The target is a Leptospira protein annotated as containing the putative catalytic core domain of the NTP pyrophosphohydrolase MazG.

Target sequence: MTHTYNILKLIQLERGRQETLKQTGKFQFTCADPISDWKKLPILLEEVGEVAKAMNEDDSIGIAKELIQVAAVCVAWLESSTNENIQKLLYEAIENAVGKLKEKETK

Starting antibody Fv, with heavy (HC) and light (LC) chains each numbered sequentially: VH: EVQLVESGGGLVQPGGSLRLSCAASGFNFKYYDIHWVRQAPGKGLEWVASINNFLRSTSYADSVKGRFTISADTSKNTAYLQMNSLRAEDTAVYYCAREGDVVDWDIIIFGALEYWGQGTLVTVSS VL: DIQMTQSPSSLSASVGDRVTITCRASQSVGNNLAWYQQKPGKAPKLLIYSATSLQSGVPSRFSGSRSGTDFTLTISSLQPEDFATYYCQQHEFEIFTFGQGTKVEIK

Backbone model:
């Protein structure tokens, strides 16, 4: 397995852990729930703050853990988007990338 | 409680097709990898295929590549193994299994198969 | 593919005996090796993951060790419930490989 793949697996498993904590009642919600985005941004910023705290404490393992949690909040937030919102974002990104690749091929 | 229940086994002719199901419960299905492992009568365990529902990737043993397809329907919490061009040597009990979690940040158990179903028998014979 | 060569294929032992089963990988898998116990008519049960780590609920008489590409499962004092077939499995790569199995029988 590659280093990048292992990092992606850690993010995957953290999302699973968060959803289990919701199912068992330890979390009232996750950012994947259909709640206001205004509630999600403070959660993300709190996790970024935990990265900064770990850096100030010279806690290299803590930095990695909090970065995985930052990534997991971002994934959860994107998961809460409707299929239409996600599909629109992906279409725009794919169209831009395909257009740039076609321009390179014709040049 | 994590549970995995296989179904869809049975008797099939060589060259035939069969689709196995693995119904999962007790965990959030889309965040965990599902594997199929088979065991021919009186023989050892053989890994067959895996699906990562989160990263949307699949892997296959050389012995089944091109003939078997693993898939999942996350809305039904179910993984599938589509088996085509079946051969006598595909006769086995087929287990589905789930990979484990991270227990400690310096100990990683993903790739190890923590939970197993009871298995479903596939017999390929004329 | 990585081949896992397990030995012995079978052994006979008495309750209280120390039992050692070995597994050799055809190339390095790091510590990404698991051990399973299987009783007749039952699904396998995970005993050891990451070469040396004991799965929750598994008795402490089970232990795993590694020397390079050689891996060992040890049962320090065999109990009646330990008569079973044992498998090693590599989990380093996206293609997973089991050893041939070791049947532990009552003497």
């Amino acid at each position: 397995m590659t280093h990048t793949y292992n990092i992606l697996k850690l993010i995957q498993l953290e999302r699973g852990r968060q959803e289990t904590l919701k199912q068992t009642g330890k979390f009232q919600f996750t950012c994947a729930d259909p709640i206001s985005d205004w509630k999600k941004l403070p959660i993300l910023l709190e996790e970024v703050g935990e990265v900064a705290k770990a850096m100030n404490e010279d806690d290299s393992i803590g930095i990695a853990k909090e970065l995985i949690q930052v990534a997991a909040v971002c994934v959860a937030w994107l998961e809460s988007s409707t299929n239409e919102n996600i599909q629109k974002l992906l279409y725009e990104a794919i169209e831009n990338a395909v257009g740039k690749l076609k321009e390179k091929e014709t040049k | 409680e994590v549970q995995l229940v296989e179904s869809g086994g049975g008797l099939v002719q060589p060259g035939g097709s069969l689709r196995l199901s693995c119904a999962a419960s007790g965990f959030n299905f889309k965040y965990y990898d599902i594997h199929w492992v088979r065991q021919a009568p009186g023989k050892g365990l053989e890994w067959v295929a895996s699906i990562n529902n989160f990263l949307r990737s699949t892997s296959y043993a050389d012995s089944v590549k091109g003939r078997f397809t693993i898939s999942a329907d996350t809305s039904k919490n179910t993984a599938y193994l589509q088996m085509n061009s079946l051969r006598a040597e595909d006769t086995a009990v087929y287990y589905c299994a789930r990979e484990g979690d991270v227990v400690d940040w310096d100990i990683i158990i993903f790739g190890a198969l923590e939970y197993w179903g009871q298995g479903t028998l596939v017999t390929v014979s004329s | 593919d990585i081949q896992m060569t397990q030995s012995p294929s079978s052994l006979s032992a008495s309750v209280g005996d120390r039992v050692t089963i070995t597994c050799r990988a055809s190339q390095s898998v790091g510590n990404n090796l698991a051990w399973y116990q299987q009783k007749p008519g039952k699904a396998p049960k995970l005993l050891i993951y990451s070469a040396t780590s004991l799965q929750s609920g598994v008795p402490s008489r089970f232990s795993g060790s590694r020397s390079g590409t050689d891996f060992t499962l040890t049962i320090s004092s065999l109990q009646p419930e330990d008569f079973a077939t044992y498998y090693c499995q590599q989990h380093e790569f996206e293609i997973f490989t089991f050893g041939q199995g070791t049947k532990v029988e009552i003497k």

Every structure and binding effect described here was predicted by computation, and none was measured.

Trial 1 made two substitutions in CDR-L3, LC F93T and LC E94V. LC F93 had no stable contact, and LC E94 only grazed the target's Y5. Against the starting design, which served as the reference, predicted binding was about equivalent. The valine rested against Y5 and the threonine made no lasting contact, and the reference stayed.

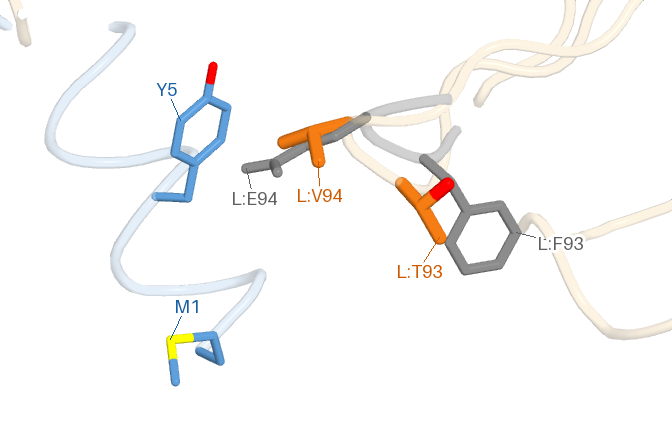
LC F93T and LC E94V near M1 and Y5, with old side chains in gray, new ones in orange and target residues in blue. Each close-up shows one of several predicted models, with close polar atoms joined by dashes; some don't hold up in repeat predictions, and the text doesn't count them.

Trial 2 combined HC Y32S in CDR-H1 with HC F54W in CDR-H2. The tyrosine had lain against target L13 and G16, the phenylalanine against Q12 and V75. The predicted outcome was little change, so neither was kept. Tryptophan covered the same residues as phenylalanine, while serine only brushed Q12.

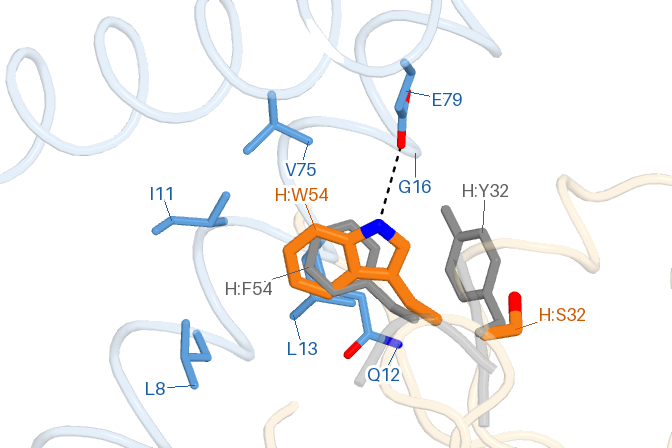
HC Y32S and HC F54W with target Q12, L13, G16 and V75.

Trial 3 paired HC Y31H and HC D33M in CDR-H1. HC Y31 had hydrogen-bonded to target R15 and E79, and to Q12 through its backbone, while lying across R15, G16, E19 and E79. HC D33 had a salt bridge to K9 and a hydrogen bond to Q12. The pair was predicted to bind far more loosely, and no reliable complex emerged. Methionine cannot supply the aspartate's charge, though either substitution could have been responsible.

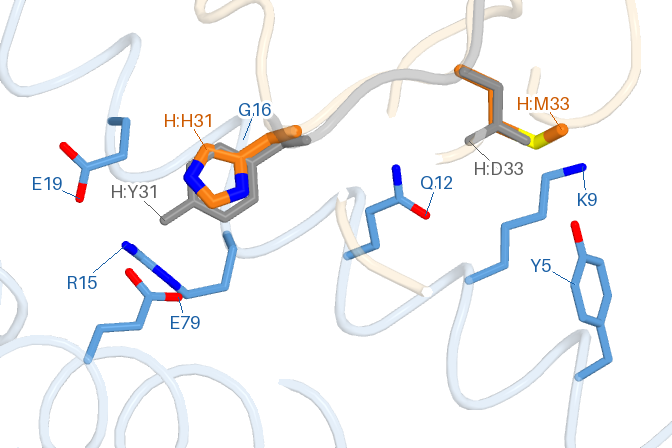
HC Y31H and HC D33M with target K9, Q12, R15 and E79.

Trial 4 introduced HC K30N in CDR-H1 and LC F96R in CDR-L3. The lysine had skimmed target E79, and the phenylalanine had no persistent contact. Predicted affinity increased, and this became the reference. The asparagine made no stable contact, and the arginine sat near K9, a like charge, so their own contacts do not explain the gain. Elsewhere, HC S57 gained a hydrogen bond to Y5 and HC W105 reached R17, while CDR-H1 lost some packing.

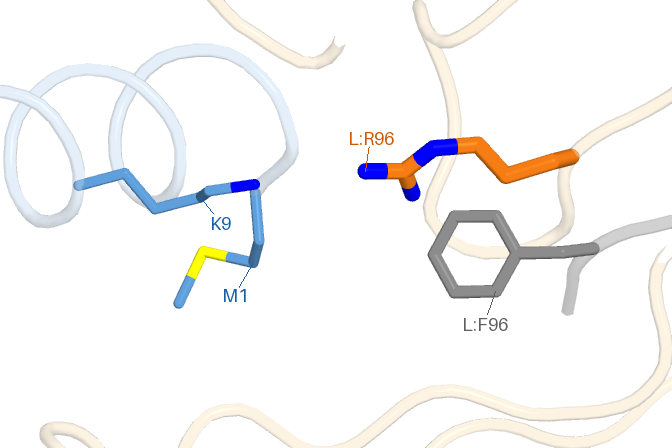
LC F96R with target M1 and K9.

Trial 5 tested HC N52R in CDR-H2, where asparagine had hydrogen-bonded to target Y5 and Q12. The computed consequence was a large loss, with no dependable binding pose. The site probably has little room for a longer side chain, and nearby K9 may repel a positive one.

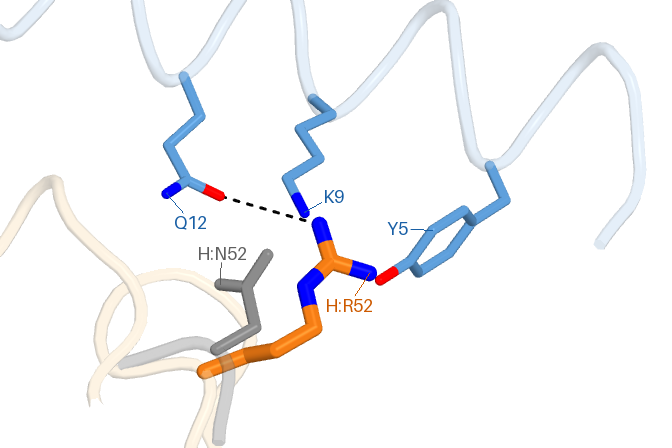
HC N52R with target Y5, K9 and Q12.

Trial 6 made HC D33W, replacing the aspartate that engaged target K9 and Q12. This made the antibody bind far worse in the prediction, which found no convincing complex. Like methionine earlier, tryptophan put an uncharged, larger side chain into a polar spot that seems to need a compact acid.

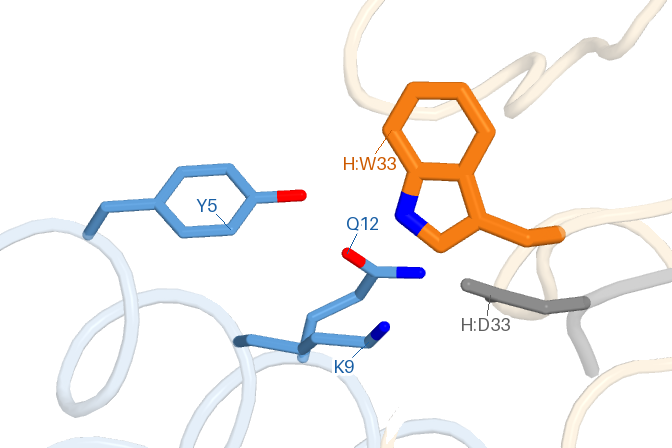
HC D33W with target Y5, K9 and Q12.

Trial 7 made HC Y31I, removing the ring that lay over target R15, G16 and E19 and hydrogen-bonded to R15. Against the reference, predicted binding was far worse, and the antibody could not be placed with confidence. Branched isoleucine offers neither a hydroxyl nor a flat face to lay over the helix at G16, which may explain the drop.

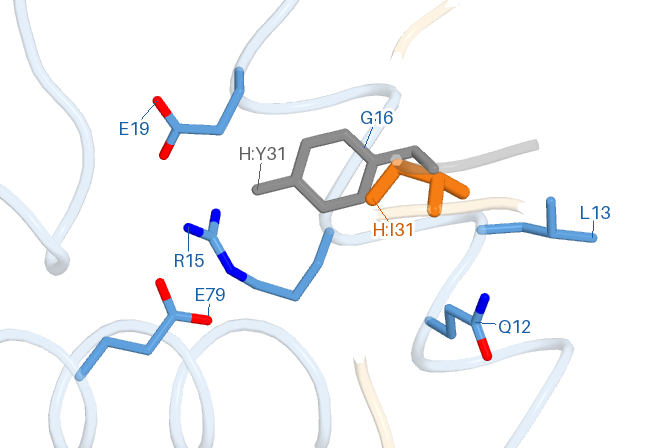
HC Y31I with target R15, G16, E19 and E79.

Trial 8 tested HC D101G in CDR-H3, where the aspartate had no consistent target contact. The predicted outcome was an improvement, and it became the reference. Glycine itself only grazed target L13, but HC V102 now reached R17, HC D106 formed a salt bridge with K65, and HC Y32 regained G16. The HC N52 bond to Y5 and the HC W105 contact with R17 were lost. A more flexible backbone may have let the loop settle better.

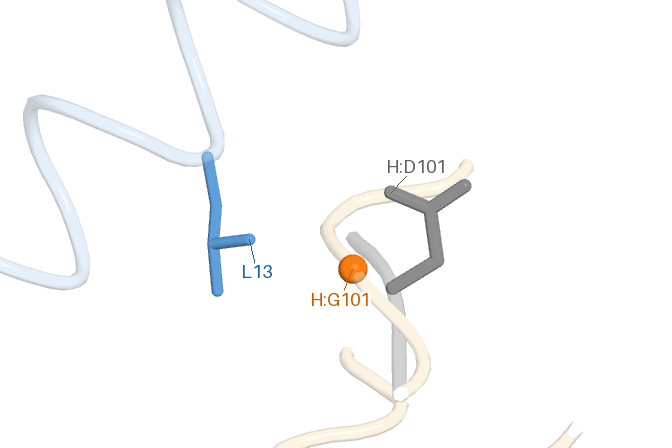
HC D101G with target L13.

Trial 9 combined HC G100L in CDR-H3 with LC E94Y. The old residues had lightly touched target L13 and M1, respectively. The result was predicted to be far looser than the reference. Leucine still only brushed L13, and tyrosine found no stable partner. Despite new hydrogen bonds elsewhere, HC Y32 lost L13, and HC W105 lost L10 and its bond to E14. The leucine may have distorted the loop, but its effect was not isolated.

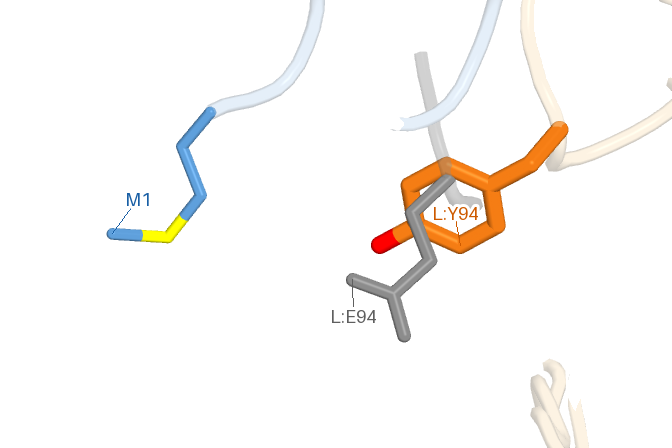
LC E94Y with target M1.

Trial 10 brought together HC E99V and HC F110E in CDR-H3. HC E99 had a salt bridge to target K9, and HC F110 nestled against N6, K9, L10 and L13. Predicted affinity decreased sharply. The valine lost contact, while the new glutamate took over the bridge to K9 but left N6 and L10. Relocating the charge apparently could not make up for the original pairing of an acid with a ring covering the leucines.

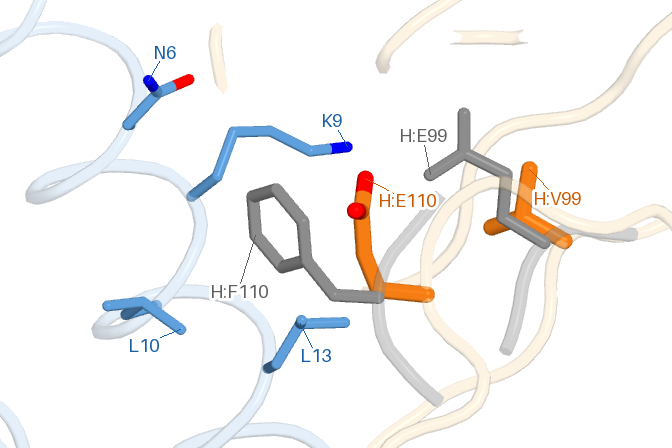
HC E99V and HC F110E with target N6, K9, L10 and L13.

Trial 11 made HC N52H and LC E92W. The asparagine had hydrogen-bonded to target Q12, and the CDR-L3 glutamate had a backbone-to-backbone bond with M1. The modelled consequence was a large loss, with no trustworthy pose. That fits the idea of limited room at HC 52, although the tryptophan could also have contributed.

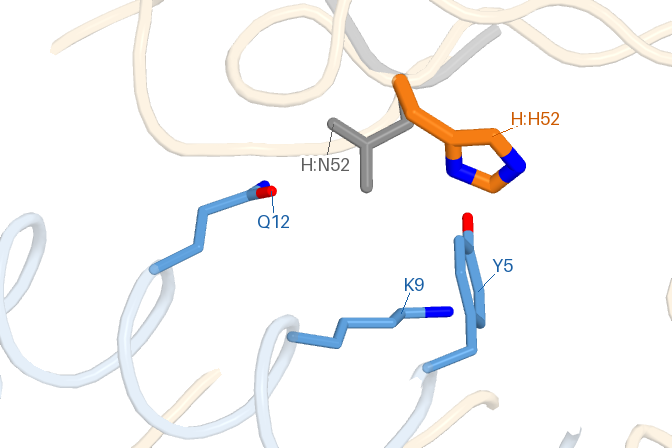
HC N52H with target Y5, K9 and Q12.

Trial 12 tested HC Y31G, taking away the side chain that covered target R15, G16 and E19 and bonded to R15 and E79. This made predicted binding far worse. Glycine kept only the backbone hydrogen bond to Q12, suggesting that much of this position's value lay in the tyrosine side chain.

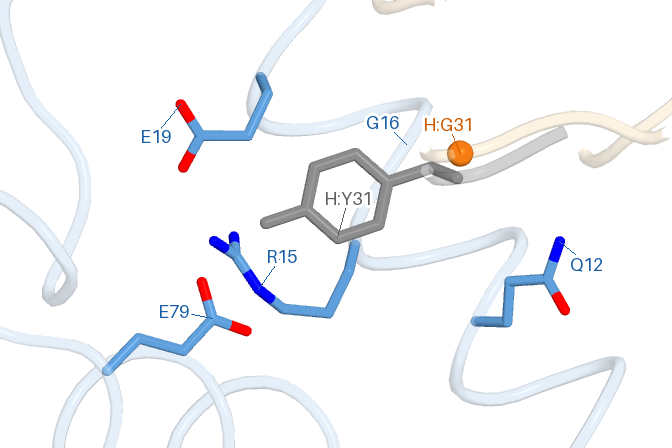
HC Y31G with target Q12, R15, G16, E19 and E79.

Trial 13 paired HC R56G in CDR-H2 with HC V102I in CDR-H3. The arginine had no lasting contact, and the valine sat against target L13 and R17. Predicted binding was better than the reference, which this design replaced. Glycine made no stable contact, while isoleucine added E14, although HC W105 lost L10 and HC D106 lost its bridge to K65. The extra carbon plausibly filled space along the helix, but the glycine may share the credit.

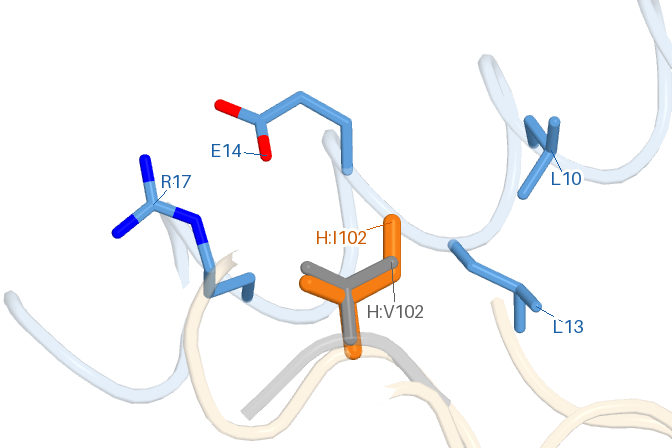
HC V102I with target L10, L13, E14 and R17.

Trial 14 made HC F110Y at the ring that met target N6, K9, L10 and L13. The predicted outcome was essentially no change, and phenylalanine stayed. Tyrosine kept the packing on the last three and hydrogen-bonded to N6, while HC N28 lost a bond to Q23. The shared ring seemed to matter more than the hydroxyl.

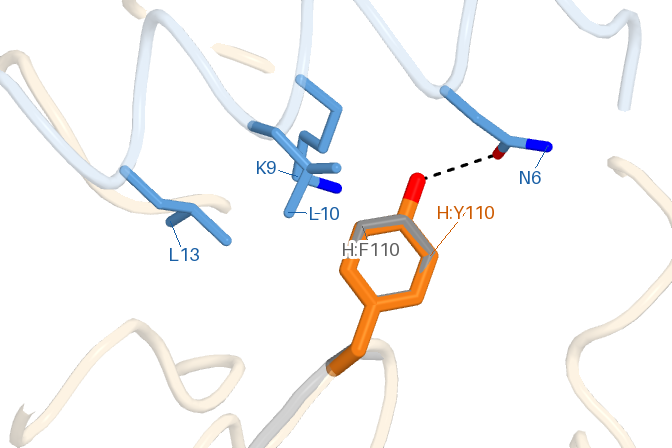
HC F110Y with target N6, K9, L10 and L13.

Trial 15 combined HC Y31F and HC Y32I. The first tyrosine had bonded to target R15 and E79 while covering the helix, and the second had lain on L13 and G16. The design was predicted to be looser than the reference. Phenylalanine retained the backbone bond to Q12 and the packing on R15, G16 and E19, but lost the R15 bond and all contact with E79. Isoleucine merely grazed Q12 and L13. Since serine at HC 32 had been tolerated in an earlier pair, the missing hydroxyl at HC 31 is the likelier cause.

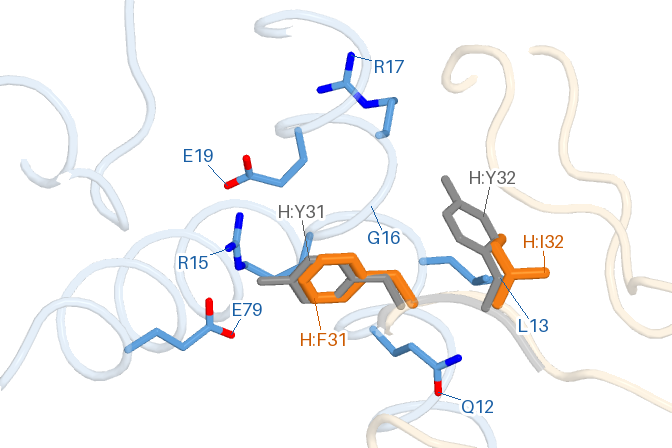
HC Y31F and HC Y32I with target Q12, L13, R15, G16, E19 and E79.

Trial 16 tested LC E92Q, at the residue whose backbone bonded to that of target M1. Predicted affinity was roughly maintained, and the reference stayed. Glutamine kept the bond, as expected for a contact that does not use the side chain.

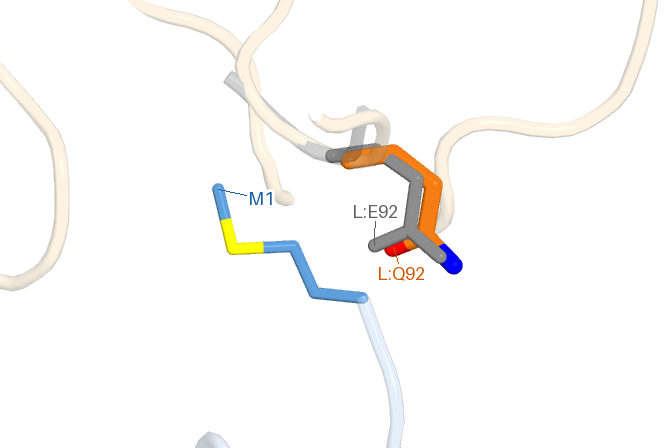
LC E92Q with target M1.

Trial 17 joined HC Y31F with HC G100P. The tyrosine had its bonds to target R15 and E79, and the glycine lightly touched L13. The computed consequence was a large loss. Phenylalanine again gave up those bonds, and proline only brushed L13. HC I102 lost E14 and LC E92 lost M1, though HC D106 regained K65. The drop exceeded that of trial 15, hinting that proline, like leucine, disturbed a loop shape that glycine allowed.

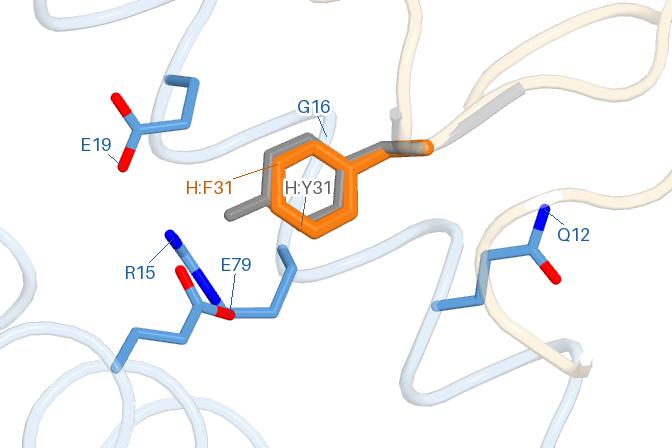
HC Y31F with target Q12, R15, G16, E19 and E79.

Trial 18 made HC L55T in CDR-H2, where leucine rested on target Y5. The antibody was predicted to bind about as well as before, so the reference stayed. Threonine made no stable contact and neighboring HC F54 lost V75, suggesting that this packing contributed little.

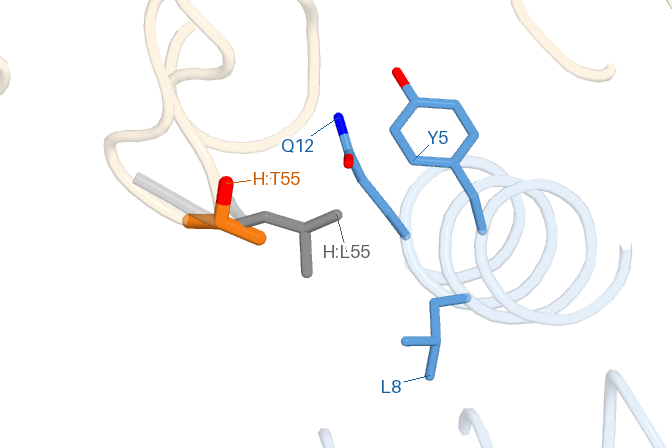
HC L55T with target Y5, L8 and Q12.

The best design was the one from trial 13, carrying HC K30N, HC R56G, HC D101G, HC V102I and LC F96R. It was predicted to bind far better than the start, with a confidently modelled interface.

Final sequence: VH: EVQLVESGGGLVQPGGSLRLSCAASGFNFNYYDIHWVRQAPGKGLEWVASINNFLGSTSYADSVKGRFTISADTSKNTAYLQMNSLRAEDTAVYYCAREGGIVDWDIIIFGALEYWGQGTLVTVSS VL: DIQMTQSPSSLSASVGDRVTITCRASQSVGNNLAWYQQKPGKAPKLLIYSATSLQSGVPSRFSGSRSGTDFTLTISSLQPEDFATYYCQQHEFEIRTFGQGTKVEIK

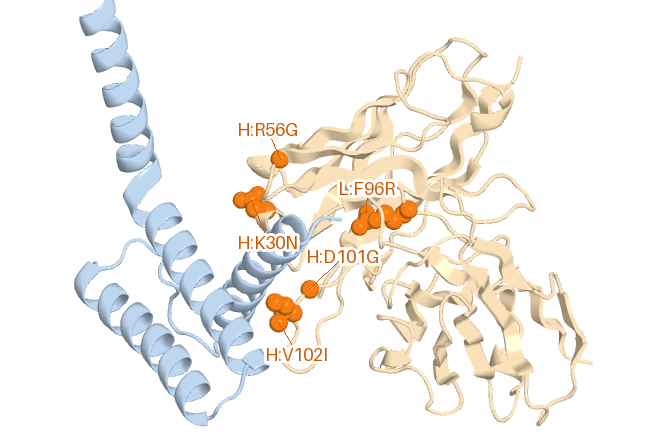
The final complex, with the target in pale blue, the antibody in pale orange and the substituted side chains as orange spheres.

For this target, the predictions favor a binder that lies along the N-terminal helix, led by the heavy chain. They favor tyrosine at HC 31, with its ring over target G16 and its hydroxyl available to R15 and E79. Target K9 and Q12 are best met by acids at HC 33 and probably HC 99, plus a small polar asparagine at HC 52. The patch around target L10 and L13 suits phenylalanine or tyrosine at HC 110, with isoleucine at HC 102 alongside. Glycine is favored at HC 101 and probably at HC 100. HC W105 reaches target E14, K65, I68 and Q69, but its importance was never tested.

HC 32, 54 and 55 and LC 92 to 94 tolerated some changes without a predicted gain. The predictions argue against bulk at HC 33 or 52, against replacing HC Y31, and against giving up the HC E99 and HC F110 pair to move the acid along the loop.